Mutations in a nanobody designed against a RelE/StbE family toxin

The target was a type II toxin-antitoxin system mRNA interferase toxin of the RelE/StbE family, from Cytophagales.

Target sequence: MVEIILTELAWDDLDEITDFIAQDSPHYAQEFSERVFERIDQLYQNPRMGRMVPRYHHEDFRELILHGYRIMYRIYSPEKILIMRIIHGAQDYL

Starting nanobody, numbered sequentially along the chain: DVQLQESGGGLVQAGGSLRLSCAASGSIDSLRVVGWWRQAPGKEREFVARILNRGYTFLADSVKGRFTISIDSAENTLALQMNRLKPEDTAVYYCFAWDRVQYWGQGTQVTVSS

Structure prediction before any mutation:
Amino acid sequence: MVEIILTELAWDDLDEITDFIAQDSPHYAQEFSERVFERIDQLYQNPRMGRMVPRYHHEDFRELILHGYRIMYRIYSPEKILIMRIIHGAQDYL
Amino acid sequence: DVQLQESGGGLVQAGGSLRLSCAASGSIDSLRVVGWWRQAPGKEREFVARILNRGYTFLADSVKGRFTISIDSAENTLALQMNRLKPEDTAVYYCFAWDRVQYWGQGTQVTVSS
């Protein structure tokens, strides 16, 4: 079974987003957090299901889309996936 | 390095209840995600339940209303209470923890007979 690692930056990103959402809706912050992990769980069965991130010019750098957020990940090896960032849609322009 | 050990598996009649426990070698409260996964014969390992570091709990749709996940901080254990068990719940159940990397227990067999 593939190992999925969240970087400290990815953990910080998730905390930041959920704290922001919780200001208006604690309930939706909880739901969003669950949706993030549900999307990440799908990578166990299909590591390449996300779309390629064009900026990195490498098919192993991919992203999942969730409600205007991008879960950016790298396929580091056949047994290891790294969740690099969780960001709002337009923030990674390059 | 975290070591996880499951207990409480066994054979139970459909409609019955079973409580799984998972002991951790380190503080379970310091882990960012703890939870349970299961694997039925011939199937992929599937998510059952998790607790996030803020105490938020999530359950797979197939077990909502029947299973409950909890932490006993005093005993440093993670528990899975399984009620109204079905033959479809038959699987090896794995304790799971996630900090930077993922930790898996050895698994405990749960068999639900009709």

All structures and binding outcomes were predicted, and none were measured.

The first candidate changed binder Val33 to Tyr in CDR1 and Asp99 to Thr in CDR3. Val33 had packed on target Phe37, and Asp99 had made a backbone hydrogen bond to target Trp11. The pair appeared inconsequential for predicted binding, and the starting sequence remained the working design. Both interactions survived, although binder Val101 lost contact with target Ile5. A backbone bond can plausibly tolerate different side chains.

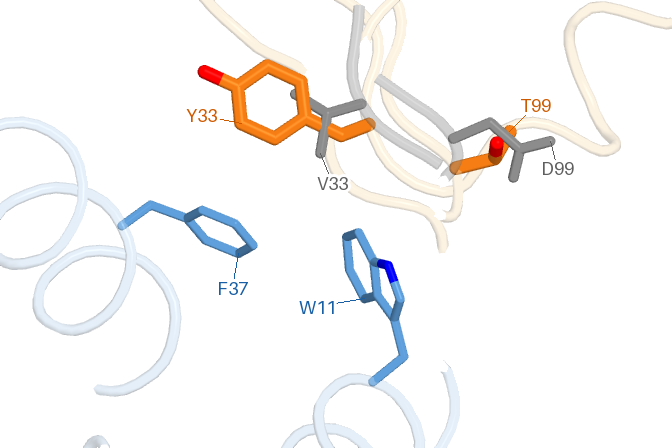
Val33 to Tyr and Asp99 to Thr, with old side chains in gray, new ones in orange, and target Trp11 and Phe37 in blue. Here and below, any dashes link polar atoms that lie close in one sampled model; the text follows the consensus of the predictions, so the two can differ.

Next came Arg32 to Met in CDR1 and Tyr56 to Gln in CDR2. Arg32 had formed a salt bridge with target Glu8 and packed on Trp11, while Tyr56 had rested on target Gln30. Predicted binding deteriorated sharply, and no reliable complex emerged. Losing a positive charge beside an acidic helix was a possible cause.

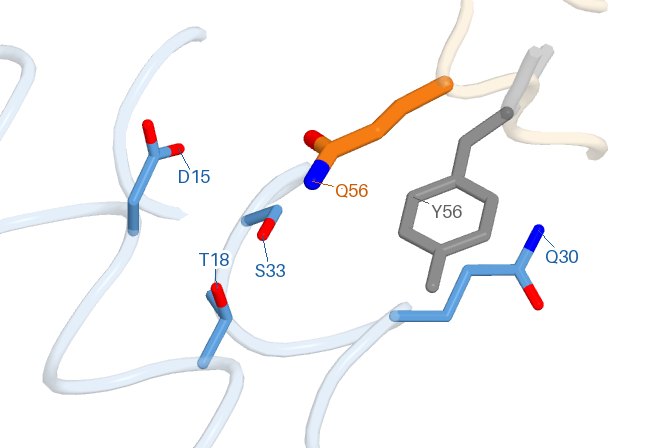
Tyr56 to Gln, with target Asp15, Thr18, Gln30 and Ser33.

Arg32 to Leu was then paired with Asp99 to Tyr, altering two binder residues that touched target Trp11. Of the two designs, the working design was by far the better predicted binder. The candidate could not be placed with confidence. Leucine, like methionine, could not supply the salt bridge, which may have mattered.

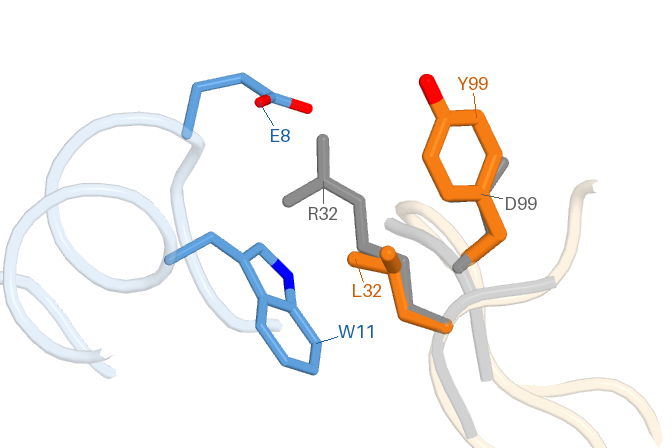
Arg32 to Leu and Asp99 to Tyr, overlaid on the earlier pose, with target Glu8 and Trp11.

In CDR3, Phe96 to Trp accompanied Arg100 to Lys. Phe96 had grazed target Tyr44, and Arg100 had formed a salt bridge with target Glu8. Against this candidate, the working design was predicted to remain much the stronger binder. Lys100 traded the bridge for a backbone bond with target Leu6, and Trp96 found no stable partner. Binder framework residues Trp37, Arg45 and Trp104 lost packing on target Tyr44 or Met1, suggesting that the larger ring disturbed its neighbours.

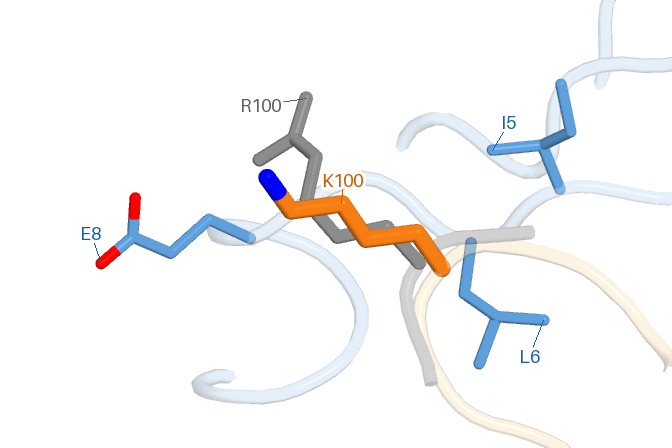
Arg100 to Lys, with target Ile5, Leu6 and Glu8.

Arg54 to Gly and Gly55 to Ser changed CDR2, where Arg54 had paired with target Asp19 and Gly55 had lacked a lasting contact. The mutations appeared highly detrimental to predicted binding. The model gave no dependable pose, perhaps because the salt bridge was gone or because moving the glycine reshaped the loop.

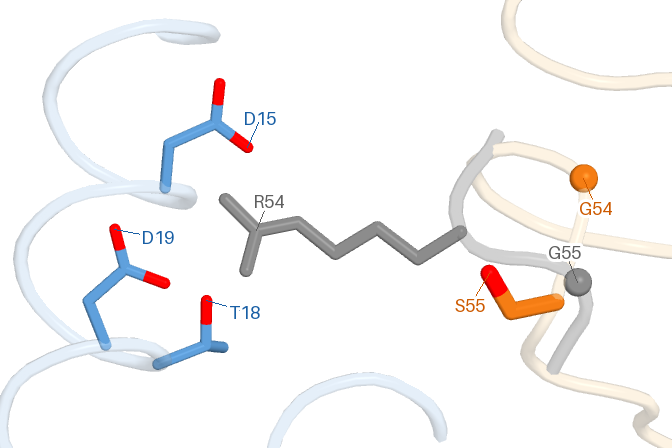
Arg54 to Gly and Gly55 to Ser, overlaid on the earlier pose, with target Asp15, Thr18 and Asp19.

Another candidate combined Phe58 to Tyr in CDR2 with Trp98 to Arg in CDR3. Phe58 had packed on target Gln30, Ser33 and Glu34. Trp98 had hydrogen-bonded to the backbone of target Ile4 and packed on Ile4, Leu6 and Phe37. Predicted binding improved, and this became the working design. Tyr58 bonded to the backbone of target Gln30 and still packed on Glu34. Arg98 kept the target Ile4 bond, packed on Leu6 and Trp11, and bonded to Tyr44. Binder Arg50 shifted its packing from target Phe37 to Glu34, and binder Gln102 gained contacts with target Val2 and Glu3. Both new side chains added hydrogen bonds while retaining packing, so either could have driven the gain.

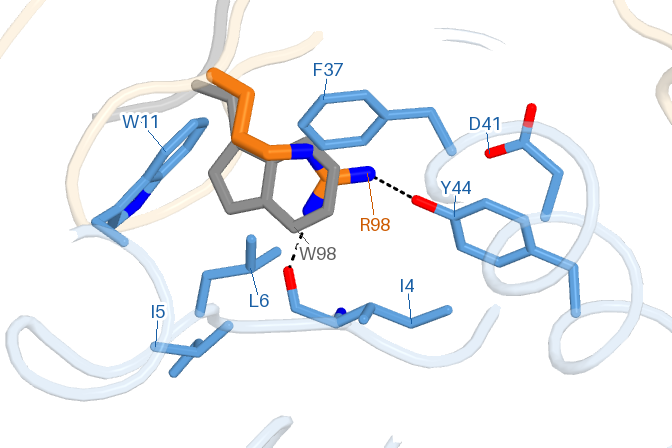
Trp98 to Arg, with target Ile4, Leu6, Trp11, Phe37 and Tyr44.

Leu52 to Phe and Tyr58 to Asp followed. Leu52 had packed on target Ser33, Glu34 and Phe37, while Tyr58 had contacted target Gln30 and Glu34. The better predicted binder of the two was the working design. Phe52 reached only target Phe37, and Asp58 placed a negative charge near target Glu34. Binder Arg50 lost its salt bridge to that glutamate, although Arg54 gained one with target Asp15. Charge repulsion and reduced packing probably contributed.

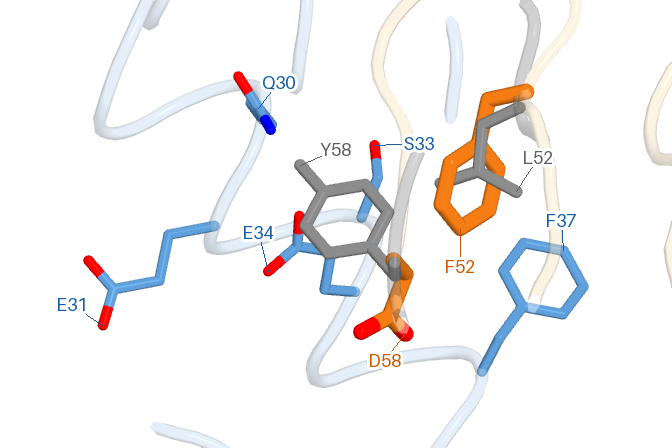
Leu52 to Phe and Tyr58 to Asp, with target Gln30, Ser33, Glu34 and Phe37.

Leu52 to Ala was combined with Asp99 to Glu, at the positions facing the target's Ser33 to Phe37 stretch and Trp11, respectively. The working design was expected to outperform this candidate by a wide margin. No credible pose was obtained. Alanine was probably too small to reproduce the leucine's packing, though the glutamate could not be excluded as a cause.

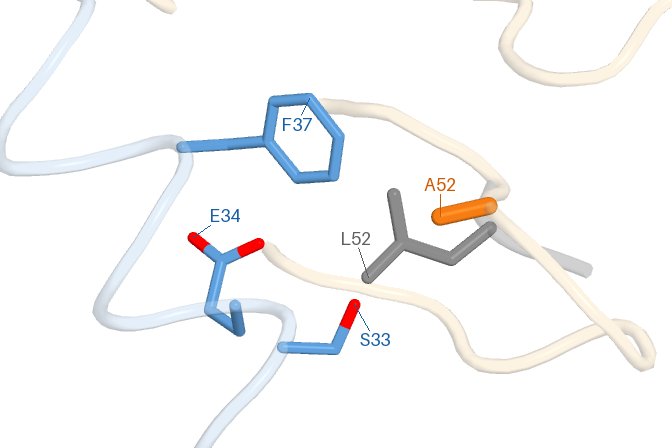
Leu52 to Ala, overlaid on the earlier pose, with target Ser33, Glu34 and Phe37.

Arg32 to Leu returned alongside Tyr56 to Ile. Arg32 now only packed on target Trp11, and Tyr56 still lay against target Gln30. The combination appeared very damaging to predicted binding, leaving the pose uncertain. Arginine's charge may have suited this acidic surface even without a salt bridge.

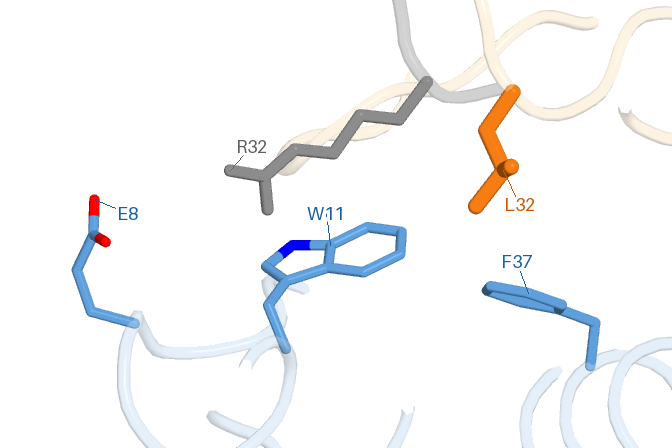
Arg32 to Leu, with target Glu8, Trp11 and Phe37.

Arg54 to Leu and Tyr58 to Leu replaced the binder's partners for target Asp19 and for target Gln30 and Glu34. Modelled binding fell steeply, and the binder's placement was unresolved. Leucine could form neither the salt bridge nor the side-chain hydrogen bond, a likely explanation.

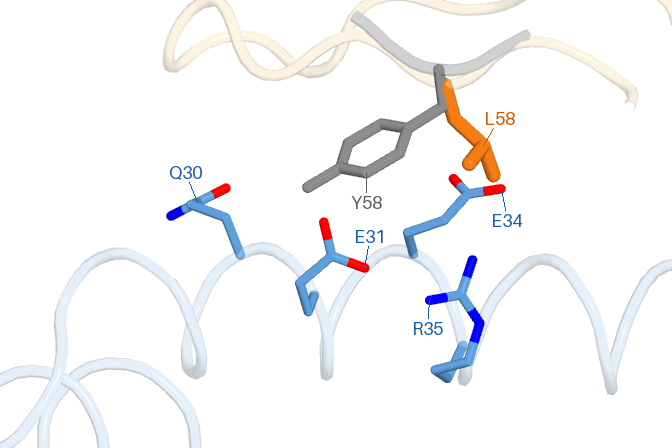
Tyr58 to Leu, overlaid on the earlier pose, with target Gln30, Glu31, Glu34 and Arg35.

Tyr56 to Asn and Asp99 to Arg altered the residues touching target Gln30 and Trp11. Neither design was the better predicted binder, so the working design was kept. Asn56 packed on and hydrogen-bonded to target Gln30, and binder Arg100 gained a backbone bond with target Leu6. Arg99 preserved the bond to target Trp11 despite the charge reversal, suggesting that this position contributed mainly its backbone.

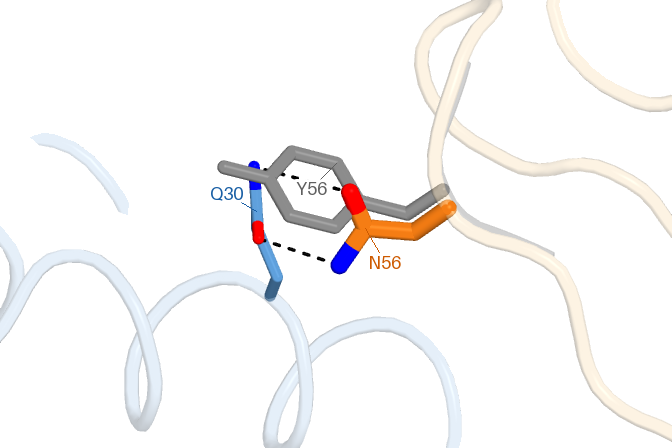
Tyr56 to Asn, with target Gln30.

Arg32 to Pro was tested with Arg50 to Gln. Arg32 had packed on target Trp11, and Arg50, in CDR2, had formed salt bridges with target Glu34 and Asp41. The working design was predicted to stay far ahead. The candidate had no trustworthy pose. Removing two positive charges probably weakened the match to the acidic helices, and proline may have distorted CDR1.

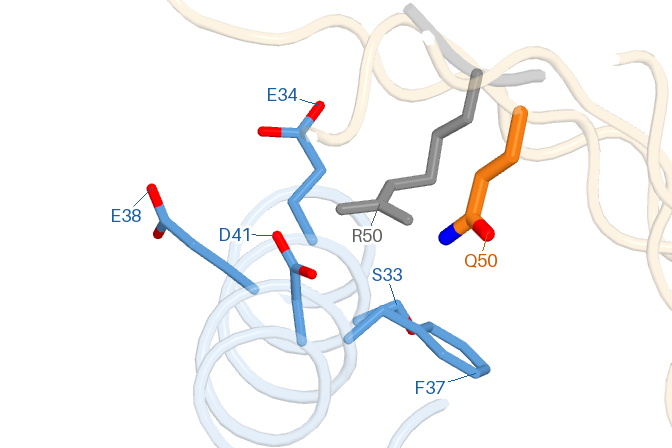
Arg50 to Gln, with target Glu34, Phe37, Glu38 and Asp41.

Tyr56 to Leu and Tyr58 to Ala replaced two rings that had contacted target Gln30. They appeared severely detrimental to computed binding, and no convincing complex formed. Since position 56 had tolerated asparagine, the lost hydrogen bond and packing of Tyr58 were the likelier cause.

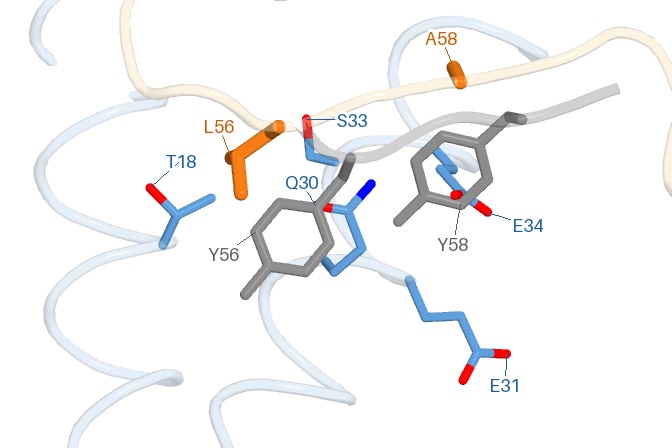
Tyr56 to Leu and Tyr58 to Ala, with target Gln30, Glu31, Ser33 and Glu34.

Leu52 to Thr came with Asn53 to Lys. Leu52 had covered target Ser33, Glu34 and Phe37, whereas Asn53 had only brushed target Gln30. Predicted binding worsened greatly. The pose shifted, Thr52 scarcely reached target Phe37, Lys53 held no contact, and binder Arg50 stopped packing on target Glu34. The shorter, more polar threonine probably fitted this patch poorly.

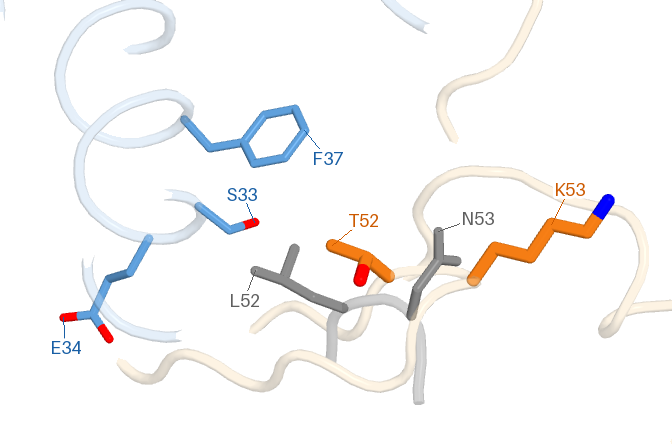
Leu52 to Thr and Asn53 to Lys, with target Ser33, Glu34 and Phe37.

Tyr56 to Ala was paired with Val101 to Ala in CDR3. Tyr56 had packed on target Gln30, and Val101 had lightly touched target Glu3 and Ile5. The candidate was the better predicted binder and became the working design. Both alanines retained those contacts, and binder Arg98 added packing on target Phe37. Smaller side chains may have let the binder settle, but the contacts did not clearly explain the gain.

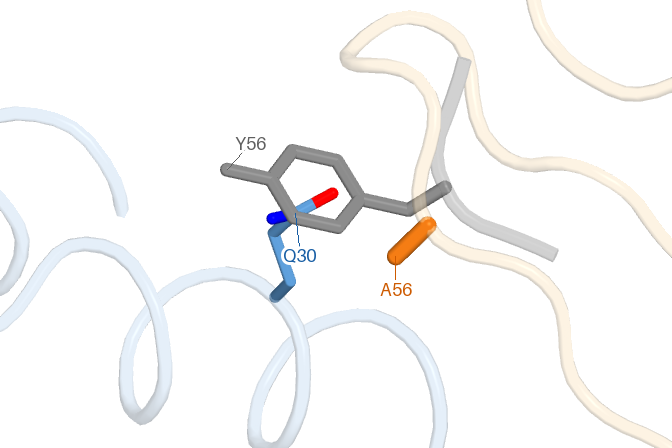
Tyr56 to Ala, with target Gln30.

Phe96 to Leu and Asp99 to Thr changed the residues that grazed target Tyr44 and bonded to target Trp11. The working design was expected to remain far superior. Thr99 kept its backbone bond, but Leu96 made no persistent contact. Binder Arg98 lost packing on target Leu6 and Trp11, and binder Gln102 lost its bond to target Val2. Because Thr99 had been tolerated earlier, Phe96 seemed likely to support the shape of CDR3.

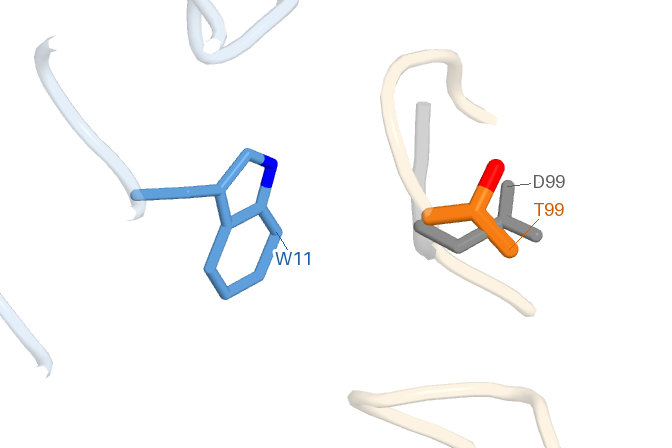
Asp99 to Thr, with target Trp11.

Tyr58 to Leu was next combined with Arg98 to Gln. Tyr58 now bonded to target Gln30 and Glu31 and packed on Glu31 and Glu34, while Arg98 contacted target Ile4, Leu6, Trp11, Phe37 and Tyr44. The pair appeared very harmful to predicted binding. Leu58 retained only packing on target Glu34, and Gln98 only the bond to target Ile4. The pose moved, and binder Arg50 disengaged from target Glu34. Both replacements probably lacked the necessary reach.

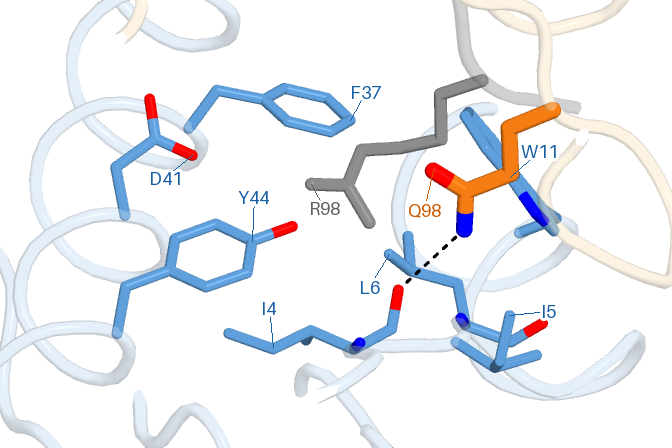
Arg98 to Gln, with target Ile4, Leu6, Trp11, Phe37 and Tyr44.

Arg54 to Trp and Tyr58 to Trp replaced the salt bridge partner of target Asp19 and the hydrogen-bond partner of target Gln30 and Glu31. Predicted binding declined substantially. Trp54 merely skimmed target Ser33, and Trp58 packed on target Gln30 and Glu34 without hydrogen bonds. Binder Arg98 also lost its bond to target Ile4. Aromatic bulk apparently could not substitute for the polar interactions.

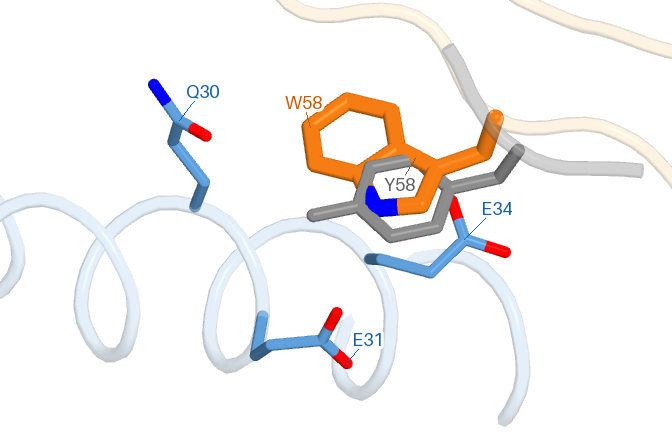
Tyr58 to Trp, with target Gln30, Glu31 and Glu34.

The best design overall carried Tyr56 to Ala, Phe58 to Tyr, Trp98 to Arg and Val101 to Ala. It was predicted to bind far better than the starting nanobody, with a confidently modelled interface.

Final sequence: DVQLQESGGGLVQAGGSLRLSCAASGSIDSLRVVGWWRQAPGKEREFVARILNRGATYLADSVKGRFTISIDSAENTLALQMNRLKPEDTAVYYCFARDRAQYWGQGTQVTVSS

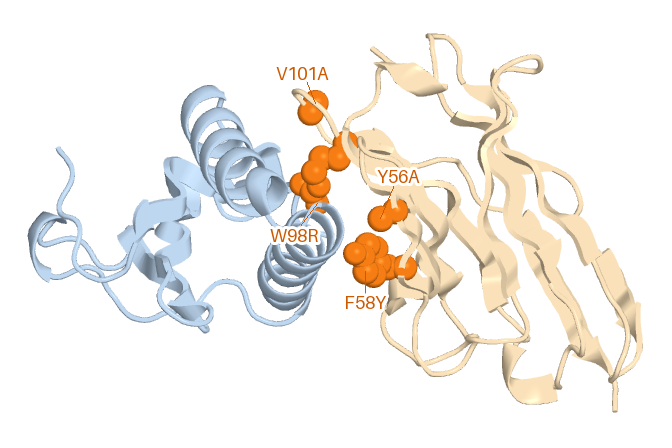
The final complex, with the target in pale blue, the binder in pale orange and side chains differing from the start as orange spheres.

The predictions favored arginines facing the target's acidic helices. In the final model, binder Arg32 paired with target Asp15, Arg50 with Glu34 and Asp41, Arg54 with Asp19, and Arg100 with Glu8. They also favored a medium-sized hydrophobic leucine at binder position 52 against target Phe37, and tyrosine at 58 for its bonds to target Gln30 and Glu31. At binder position 98, the long arginine combined packing on target Leu6, Trp11 and Phe37 with bonds to Ile4 and Tyr44. Binder Gln102 held the target's N-terminal backbone, and the framework covered target Met1 and Tyr44.

Alanine sufficed at binder positions 56 and 101, and position 99 accepted threonine or arginine in some pairings. The predictions disfavored removing the interface arginines, placing an acid near target Glu34, and replacing binder Leu52, Tyr58 or the apparently structural Phe96. Because every candidate carried two mutations, these single-position preferences remained inferences.